The target was general odorant-binding protein 83a-like, from Chalcidoidea.

Target sequence: MDIDGLKNMVKPMSKSCKSKTGVSDELVQGTHNGEFPRDRKLMCYFKCISVLLKIMNKQGEVNTKTVENQINILANDEVAPRLKEVAKLCYETVERNEDACEYALDLAYCTFTKDSSVYFLP

Starting minibinder sequence: PNPPEIFLIIIIIILIIQVIEELKEAIEKGESKKEIKKLIFIIKLLINVLEDLFDEDGFEEDLEEHHHH

Predicted structure:
Amino acid sequence: MDIDGLKNMVKPMSKSCKSKTGVSDELVQGTHNGEFPRDRKLMCYFKCISVLLKIMNKQGEVNTKTVENQINILANDEVAPRLKEVAKLCYETVERNEDACEYALDLAYCTFTKDSSVYFLP
Amino acid sequence: PNPPEIFLIIIIIILIIQVIEELKEAIEKGESKKEIKKLIFIIKLLINVLEDLFDEDGFEEDLEEHHHH
């Protein structure tokens, strides 16, 4: 899958997580302009999606082996190296946060700032 | 489930059916094992979303008030 394919794949997860957290579309869409406010609903929206993708467990722990395997399964040969590089960089540089919602937002923000072309959350 | 969740459940079921049709076509065309594995994994993720919509205690705990000890 290219990035557009990945975006389409996560749309049902985005819809489910918007319903569960109550986050507004405006807050979610603002992230595509680099706006990542520390709104509790937005933060837990990113946790919700990360758990559904099996990137993160419910306790907020990230399994880097699982992330790498999923990227290899889902992304094409052009996108996969870029995604793996950003995922590794962000895992290594973002401070682990006891609050899984805050951690998920920080990982999403890092992904956007390092390479917005692979930020596939809708 | 909430009214928005009912519509979402229907949408996810439709998407699962669509990806199953893509998988069937990929098998008939003799697509690579990698392509078939990708489609199976997407179906598994969509089923996970559907199951999560029926799991009331999972994510509700993250919104501030109900779940602290």
């Amino acid at each position: 899958m290219d990035i557009d394919g990945l975006k389409n794949m996560v749309k049902p997860m985005s819809k489910s997580c918007k319903s569960k957290t109550g986050v507004s579309d405006e807050l979610v869409q603002g992230t595509h302009n680099g706006e990542f406010p520390r709104d509790r609903k937005l933060m837990c929206y990113f946790k919700c999606i990360s758990v559904l993708l099996k990137i993160m467990n419910k306790q907020g722990e990230v399994n880097t082996k699982t992330v790498e395997n999923q990227i290899n399964i889902l992304a094409n040969d052009e996108v996969a190296p870029r995604l793996k590089e950003v995922a590794k960089l962000c895992y290594e540089t973002v401070e682990r946060n006891e609050d899984a919602c805050e951690y998920a937002l920080d990982l999403a923000y890092c992904t956007f700032t390092k390479d917005s072309s692979v930020y596939f959350l809708p | 489930p909430n009214p928005p969740e009912i519509f979402l459940i229907i949408i996810i079921i439709i998407l699962i059916i669509q990806v199953i049709e893509e998988l069937k076509e990929a098998i008939e065309k003799g697509e690579s094992k990698k392509e078939i594995k990708k489609l199976i994994f997407i179906i598994k993720l969509l089923i996970n979303v559907l199951e999560d919509l029926f799991d009331e205690d999972g994510f509700e705990e993250d919104l501030e008030e109900h779940h602290h000890h």

All structures here were computed, and every binding outcome is a prediction from a modeled interface, not a measurement.

## Variant 1: position 48

Changing the binder's Asn48 to Gly was predicted to be neutral. In helix 2, the asparagine had hydrogen-bonded to the backbone of target Leu52 and rested against target Lys54, whereas glycine only grazed Leu52. Those contacts apparently added little overall, and the starting design remained the running best.

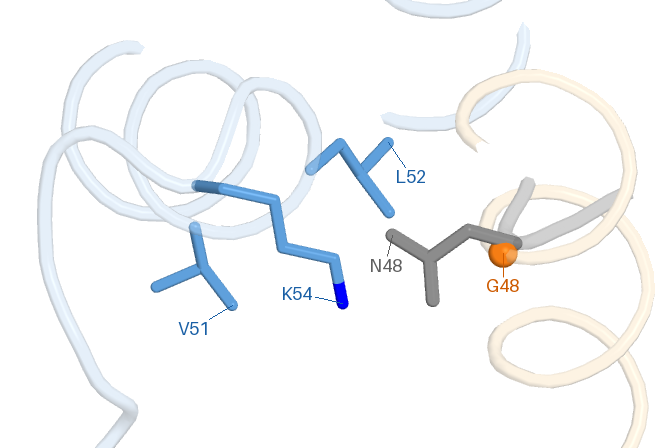
Binder Asn48 to Gly, with the old side chain in gray, the new one in orange, and target Val51, Leu52 and Lys54 in blue. In every panel, a dashed line is a polar contact in that particular model; the text follows the consensus of the predictions, so the two can differ.

## Variant 2: position 49

Val49 to Thr, next along helix 2, outperformed the starting design in silico and was carried forward. Valine had touched target Met13 and Leu52. Threonine, similar in shape but more polar, kept only Met13, and the binder's Leu45 lost its own contact with that methionine. These contacts did not explain the gain.

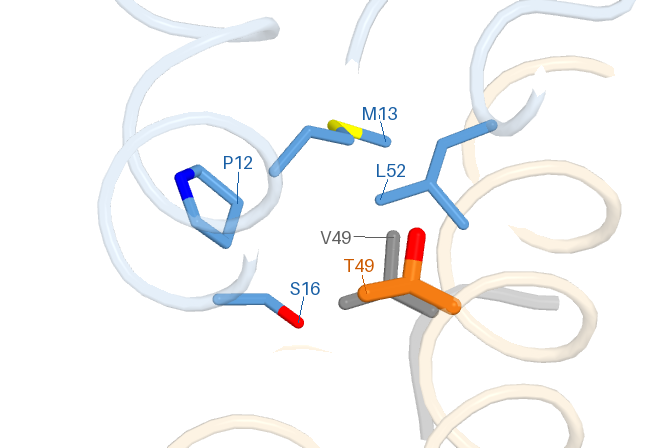
Binder Val49 to Thr, near target Pro12, Met13, Ser16 and Leu52.

## Variant 3: position 42

Ile42 to Leu, also in helix 2, ranked lower than the running best. Isoleucine had nestled against target Met1 and Met9, but with leucine the binder could not be placed reliably. Both side chains are hydrophobic and equal in size, so the position of the branch may have mattered for the fit.

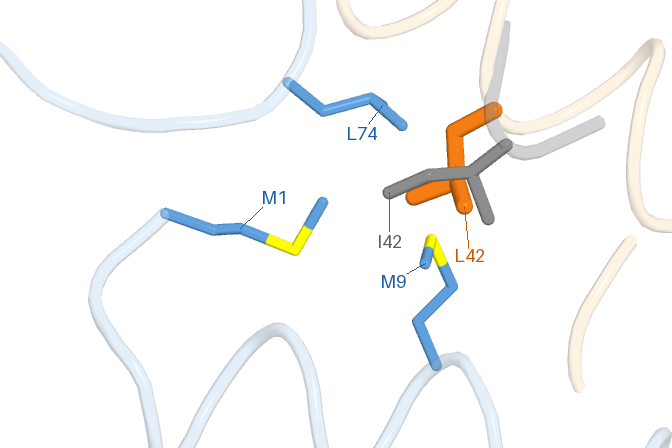
Binder Ile42 to Leu, with target Met1, Met9 and Leu74.

## Variant 4: positions 8, 42 and 59

Combining Leu8 to Arg, Ile42 to Leu and Phe59 to Tyr, one in each helix, was predicted to be deleterious. Binder Leu8 had contacted target Lys15 and Ser16, Ile42 target Met1 and Met9, and Phe59 target Cys48. No dependable model of the new complex emerged. Since Ile42 to Leu had already underperformed alone, the result said little about the other two substitutions.

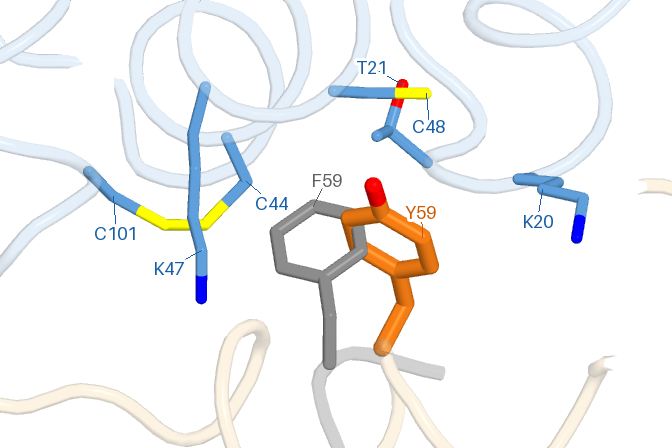
Binder Phe59 to Tyr, among target Lys20, Thr21, Cys44, Lys47, Cys48 and Cys101.

## Variant 5: position 52

Asp52 to Met, late in helix 2, ranked far higher and became the running best. Aspartate had formed a salt bridge and a backbone hydrogen bond with target Lys20 while touching target Leu52. Methionine gave up those polar bonds and lay against target Ser16, Cys17, Lys20, Cys48 and Leu52. Its long, flexible, nonpolar side chain probably filled this partly hydrophobic patch better than a short acid could.

Target Lys20 also found a new salt-bridge partner in the binder's Glu5. Elsewhere, binder Leu45 regained target Met13, and binder Leu8 lost target Ser16.

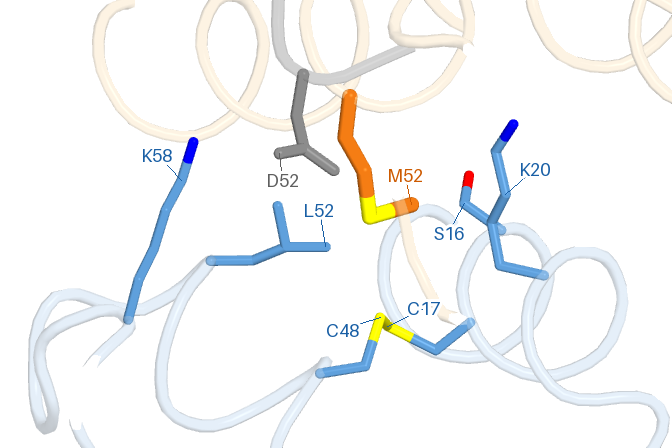
Binder Asp52 to Met, with target Ser16, Cys17, Lys20, Cys48, Leu52 and Lys58.

## Variant 6: positions 41, 45 and 62

Phe41 to Tyr and Leu45 to Glu in helix 2, with Asp62 to Glu in helix 3, were predicted to be severely damaging together. Binder Phe41 had met target Gln70, Ile73 and Leu74, and Leu45 target Met9, Met13, Leu53 and Lys54. Binder Asp62 had bonded to target Arg40 and Lys47. The new arrangement was too uncertain to read. Placing a charge among the mostly oily neighbors of position 45 was a plausible cost, though this variant did not isolate it.

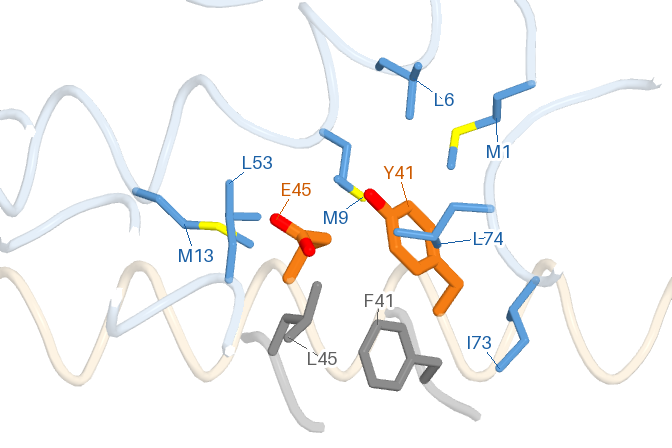
Binder Leu45 to Glu and Phe41 to Tyr, overlaid on the earlier pose near target Met9, Met13, Leu53, Ile73 and Leu74.

## Variant 7: positions 45, 56 and 59

Leu45 to Ala, Glu56 to Pro and Phe59 to Val were jointly predicted to be beneficial, and all three entered the running best. Alanine gave up leucine's broad packing, merely brushing target Met13, Leu52 and Leu53. In helix 3, proline reached target Lys20 where glutamate had lacked a steady partner, and valine kept target Lys20 while trading Cys48 for Thr21.

Farther away, binder Lys34 exchanged its salt bridge with target Asp77 for a hydrogen bond to the backbone of target Asn72. Binder Lys34 and Lys37 also replaced Phe41 against target Ile73. Proline often suits the start of a helix and may have helped here, but no single substitution could be credited.

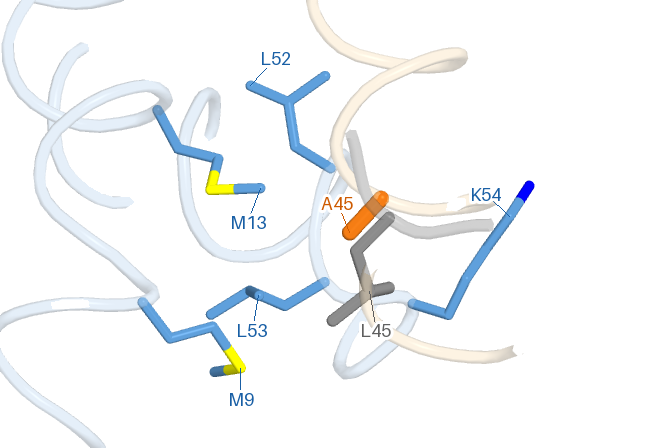
Binder Leu45 to Ala, beside target Met9, Met13, Leu52, Leu53 and Lys54.

## Variant 8: positions 53, 56 and 59

With the binder's Leu53 to Ile, Pro56 to Ala and Val59 to Gln, the design ranked far worse. All three original residues had touched target Lys20 from around the junction of helices 2 and 3, with binder Leu53 adding a backbone hydrogen bond. The variant had no trustworthy placement on the target. Disturbing several partners of one lysine at once may have been responsible.

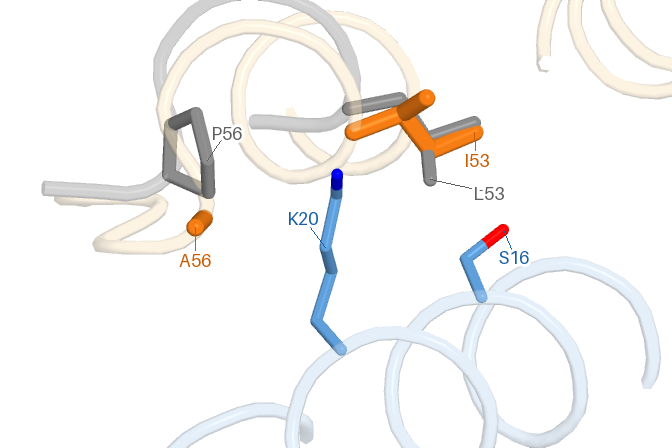
Binder Leu53 to Ile and Pro56 to Ala, overlaid on the earlier pose with target Ser16 and Lys20.

## Variant 9: positions 12, 15 and 53

A binder carrying Ile12 to Met and Leu15 to Tyr in helix 1, plus Leu53 to Phe in helix 2, underperformed in silico. Position 12 stayed at the fringe of the interface, and tyrosine preserved the contact with target Pro12. Phenylalanine still met target Ser16 and Lys20, but without the backbone hydrogen bond. Binder Glu5 also lost contacts with target Ser19 and Lys20. These losses may have outweighed a new salt bridge between binder Asp55 and target Lys58.

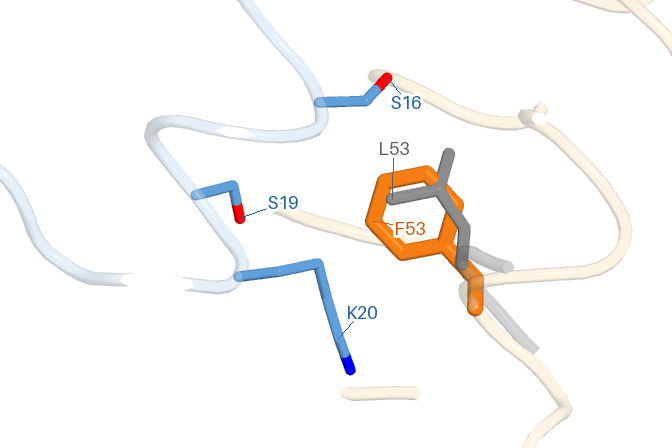
Binder Leu53 to Phe, next to target Ser16, Ser19 and Lys20.

## Variant 10: positions 62, 63 and 67

Asp62 to Glu and Leu63 to Met in helix 3, with His67 to Leu in the tail, ranked lower than the running best. Aspartate had made a salt bridge to target Lys47 and a backbone hydrogen bond to target Arg40. Leucine had sat against target Thr21, Lys41 and Cys44, and histidine had hydrogen-bonded to target Glu102. None of the replacements held a lasting contact, suggesting that this end of the binder had come loose.

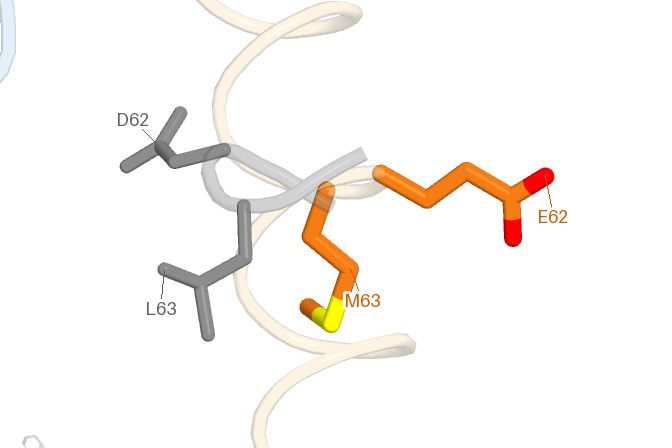
Binder Asp62 to Glu and Leu63 to Met, with the earlier binder superimposed on the new pose.

## Variant 11: position 8

Leu8 to Asp, in helix 1, was predicted to be deleterious. Leucine's packing against target Lys15 gave way to a salt bridge with the same residue, while binder Glu5 lost its hydrogen bond to target Ser19 and its packing against Ser19 and Lys20. Exposed salt bridges compete with water, and this one probably did not repay what was lost.

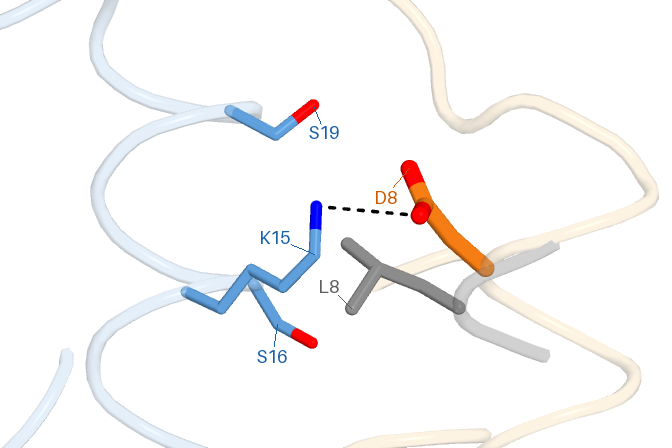
Binder Leu8 to Asp, near target Lys15, Ser16 and Ser19.

## Variant 12: position 38

Lys38 to Asn, in helix 2, ranked far lower. Lysine had leaned on target Met1, and the new complex could not be modeled with confidence. Asparagine has less reach and is less favorable in a helix, which may have contributed, but that single contact hardly explained so large a drop.

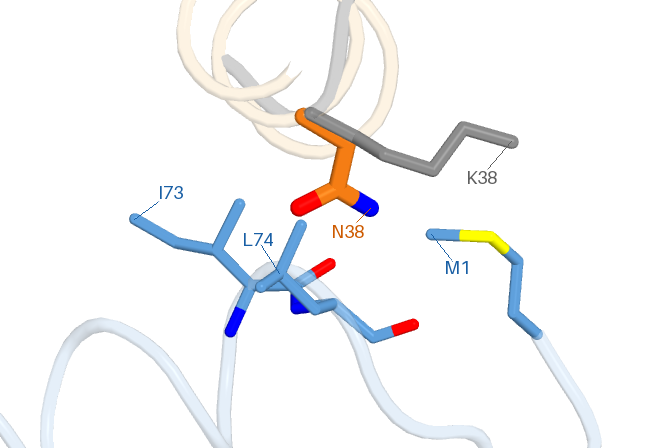
Binder Lys38 to Asn, overlaid on the earlier pose with target Met1, Ile73 and Leu74.

## Variant 13: position 65

Glu65 to Leu was predicted to be tolerated, ranking about level with the running best, which stayed unchanged. Both side chains only skimmed target Arg40 from the binder's tail. With so little contact, swapping an acid for a hydrophobic residue presumably mattered little.

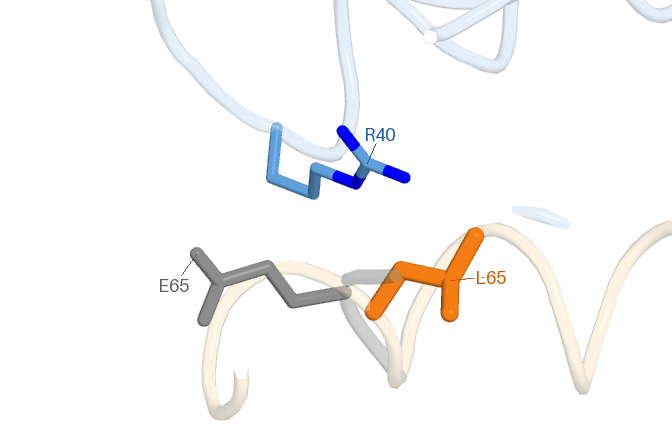
Binder Glu65 to Leu, with target Arg40.

## Variant 14: positions 46, 59 and 63

The combination of Leu46 to Tyr, Val59 to Pro and Leu63 to Val ranked worse. In helix 2, tyrosine kept leucine's contacts with target Pro12 and Met13 and added a hydrogen bond to the backbone of target Met9. However, the binder shifted, and positions 59 and 63 lost their hold on target Lys20, Thr21, Lys41 and Cys44. A second proline, farther into helix 3, may have distorted it, although the three effects could not be separated.

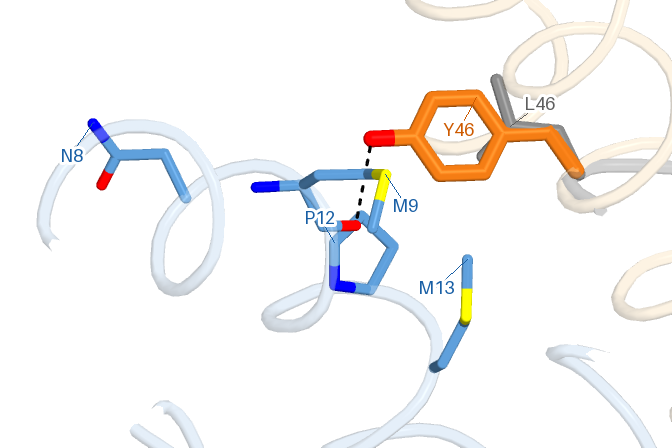
Binder Leu46 to Tyr, beside target Asn8, Met9, Pro12 and Met13.

## Variant 15: position 12

Ile12 to Glu, in helix 1, underperformed the running best in silico. Either residue made only glancing contact with target Pro12 and Ser16, and binder Glu5 lost its packing against target Ser19. The charge may have been unwelcome at the edge of the interface, but the contacts offered no clear explanation.

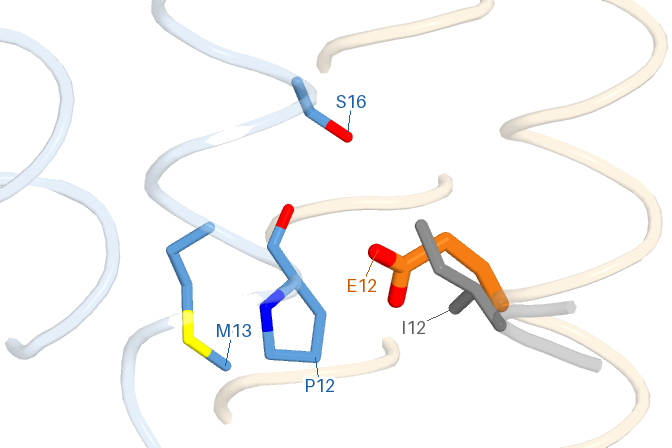
Binder Ile12 to Glu, near target Pro12, Met13 and Ser16.

## Variant 16: position 62

Asp62 to Trp was predicted to be damaging. From helix 3, aspartate had engaged target Arg40, Cys44, Lys47 and Cys101. Tryptophan settled instead against target Val51, Leu52 and Lys58, with a backbone hydrogen bond to Lys58, and the binder's contacts around target Lys20 rearranged. A bulky, neutral ring could not replace the salt bridge to Lys47 and probably fitted the original site poorly.

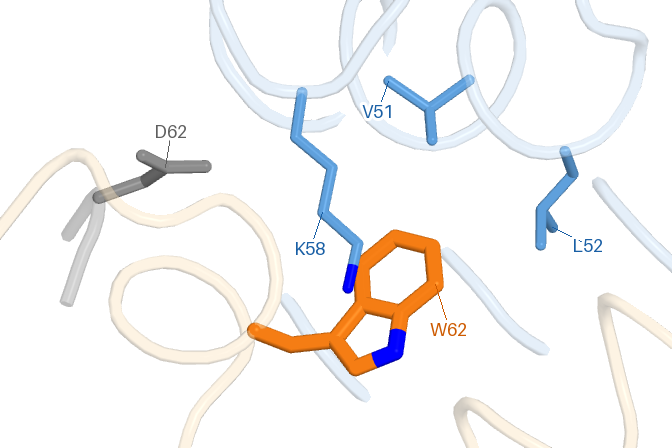
Binder Asp62 to Trp, with the earlier binder superimposed on the new pose near target Val51, Leu52 and Lys58.

## Variant 17: position 59

Val59 to Tyr, in helix 3, ranked lower. Tyrosine kept target Thr21 but exchanged target Lys20 for Cys48. Binder Leu53 also lost its packing and backbone hydrogen bond with Lys20, although binder Asp55 gained a backbone hydrogen bond there. The larger ring may have unsettled the fit around that lysine.

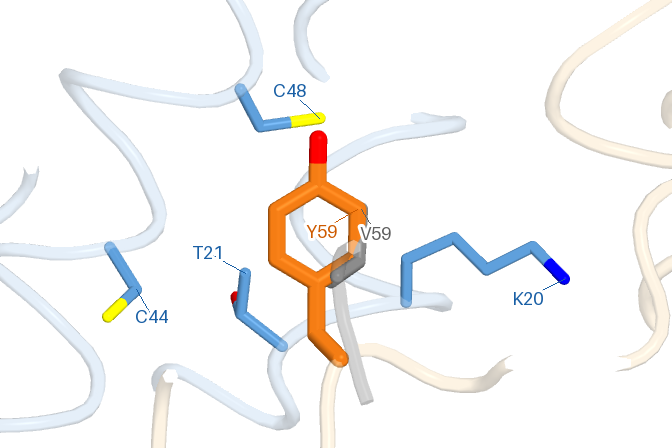
Binder Val59 to Tyr, among target Lys20, Thr21, Cys44 and Cys48.

## The resulting design

The overall best was variant 7, which ranked far higher than the start in silico. It carried Leu45 to Ala, Val49 to Thr, Asp52 to Met, Glu56 to Pro and Phe59 to Val, and its interface was predicted with confidence.

Final sequence: PNPPEIFLIIIIIILIIQVIEELKEAIEKGESKKEIKKLIFIIKALINTLEMLFDPDGVEEDLEEHHHH

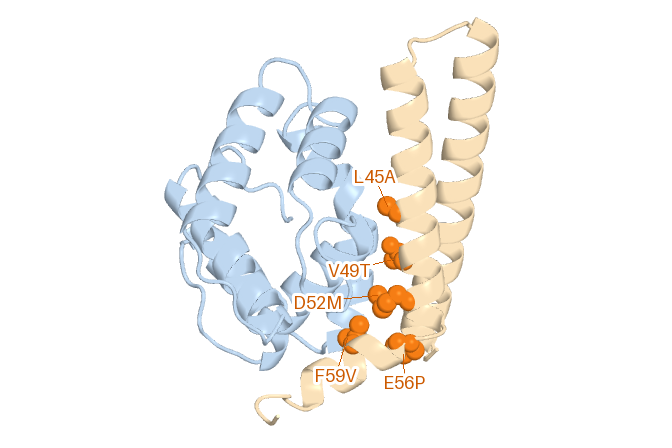
The whole final complex, with the target in pale blue, the binder in pale orange and the substituted side chains as orange spheres.

## What this target wants from a binder

The predictions favored close packing around target Lys20. A flexible, nonpolar methionine at binder position 52 gave the largest gain from a single substitution. Binder Leu53, Pro56 and a compact Val59 surrounded the same lysine, while Glu5 paired with its charge.

Along helix 2, the favored design set hydrophobic Phe41, Ile42 and Leu46 against a target surface including Met9, Pro12, Met13 and Leu74. Threonine was preferred to valine at binder position 49, and lysine strongly preferred to asparagine at 38. In helix 3, the models favored a short acid at 62 for target Lys47, with Leu63 packed alongside. Binder positions 48 and 65 each accepted the one substitution tried.

The predictions argued against leucine at binder position 42, acids at 8 or 12, tyrosine at 59 and tryptophan at 62. A charge at 45 was also suspect, though tested only in combination. New salt bridges and hydrogen bonds were no guarantee of better predicted binding, particularly when existing packing around target Lys20 was lost.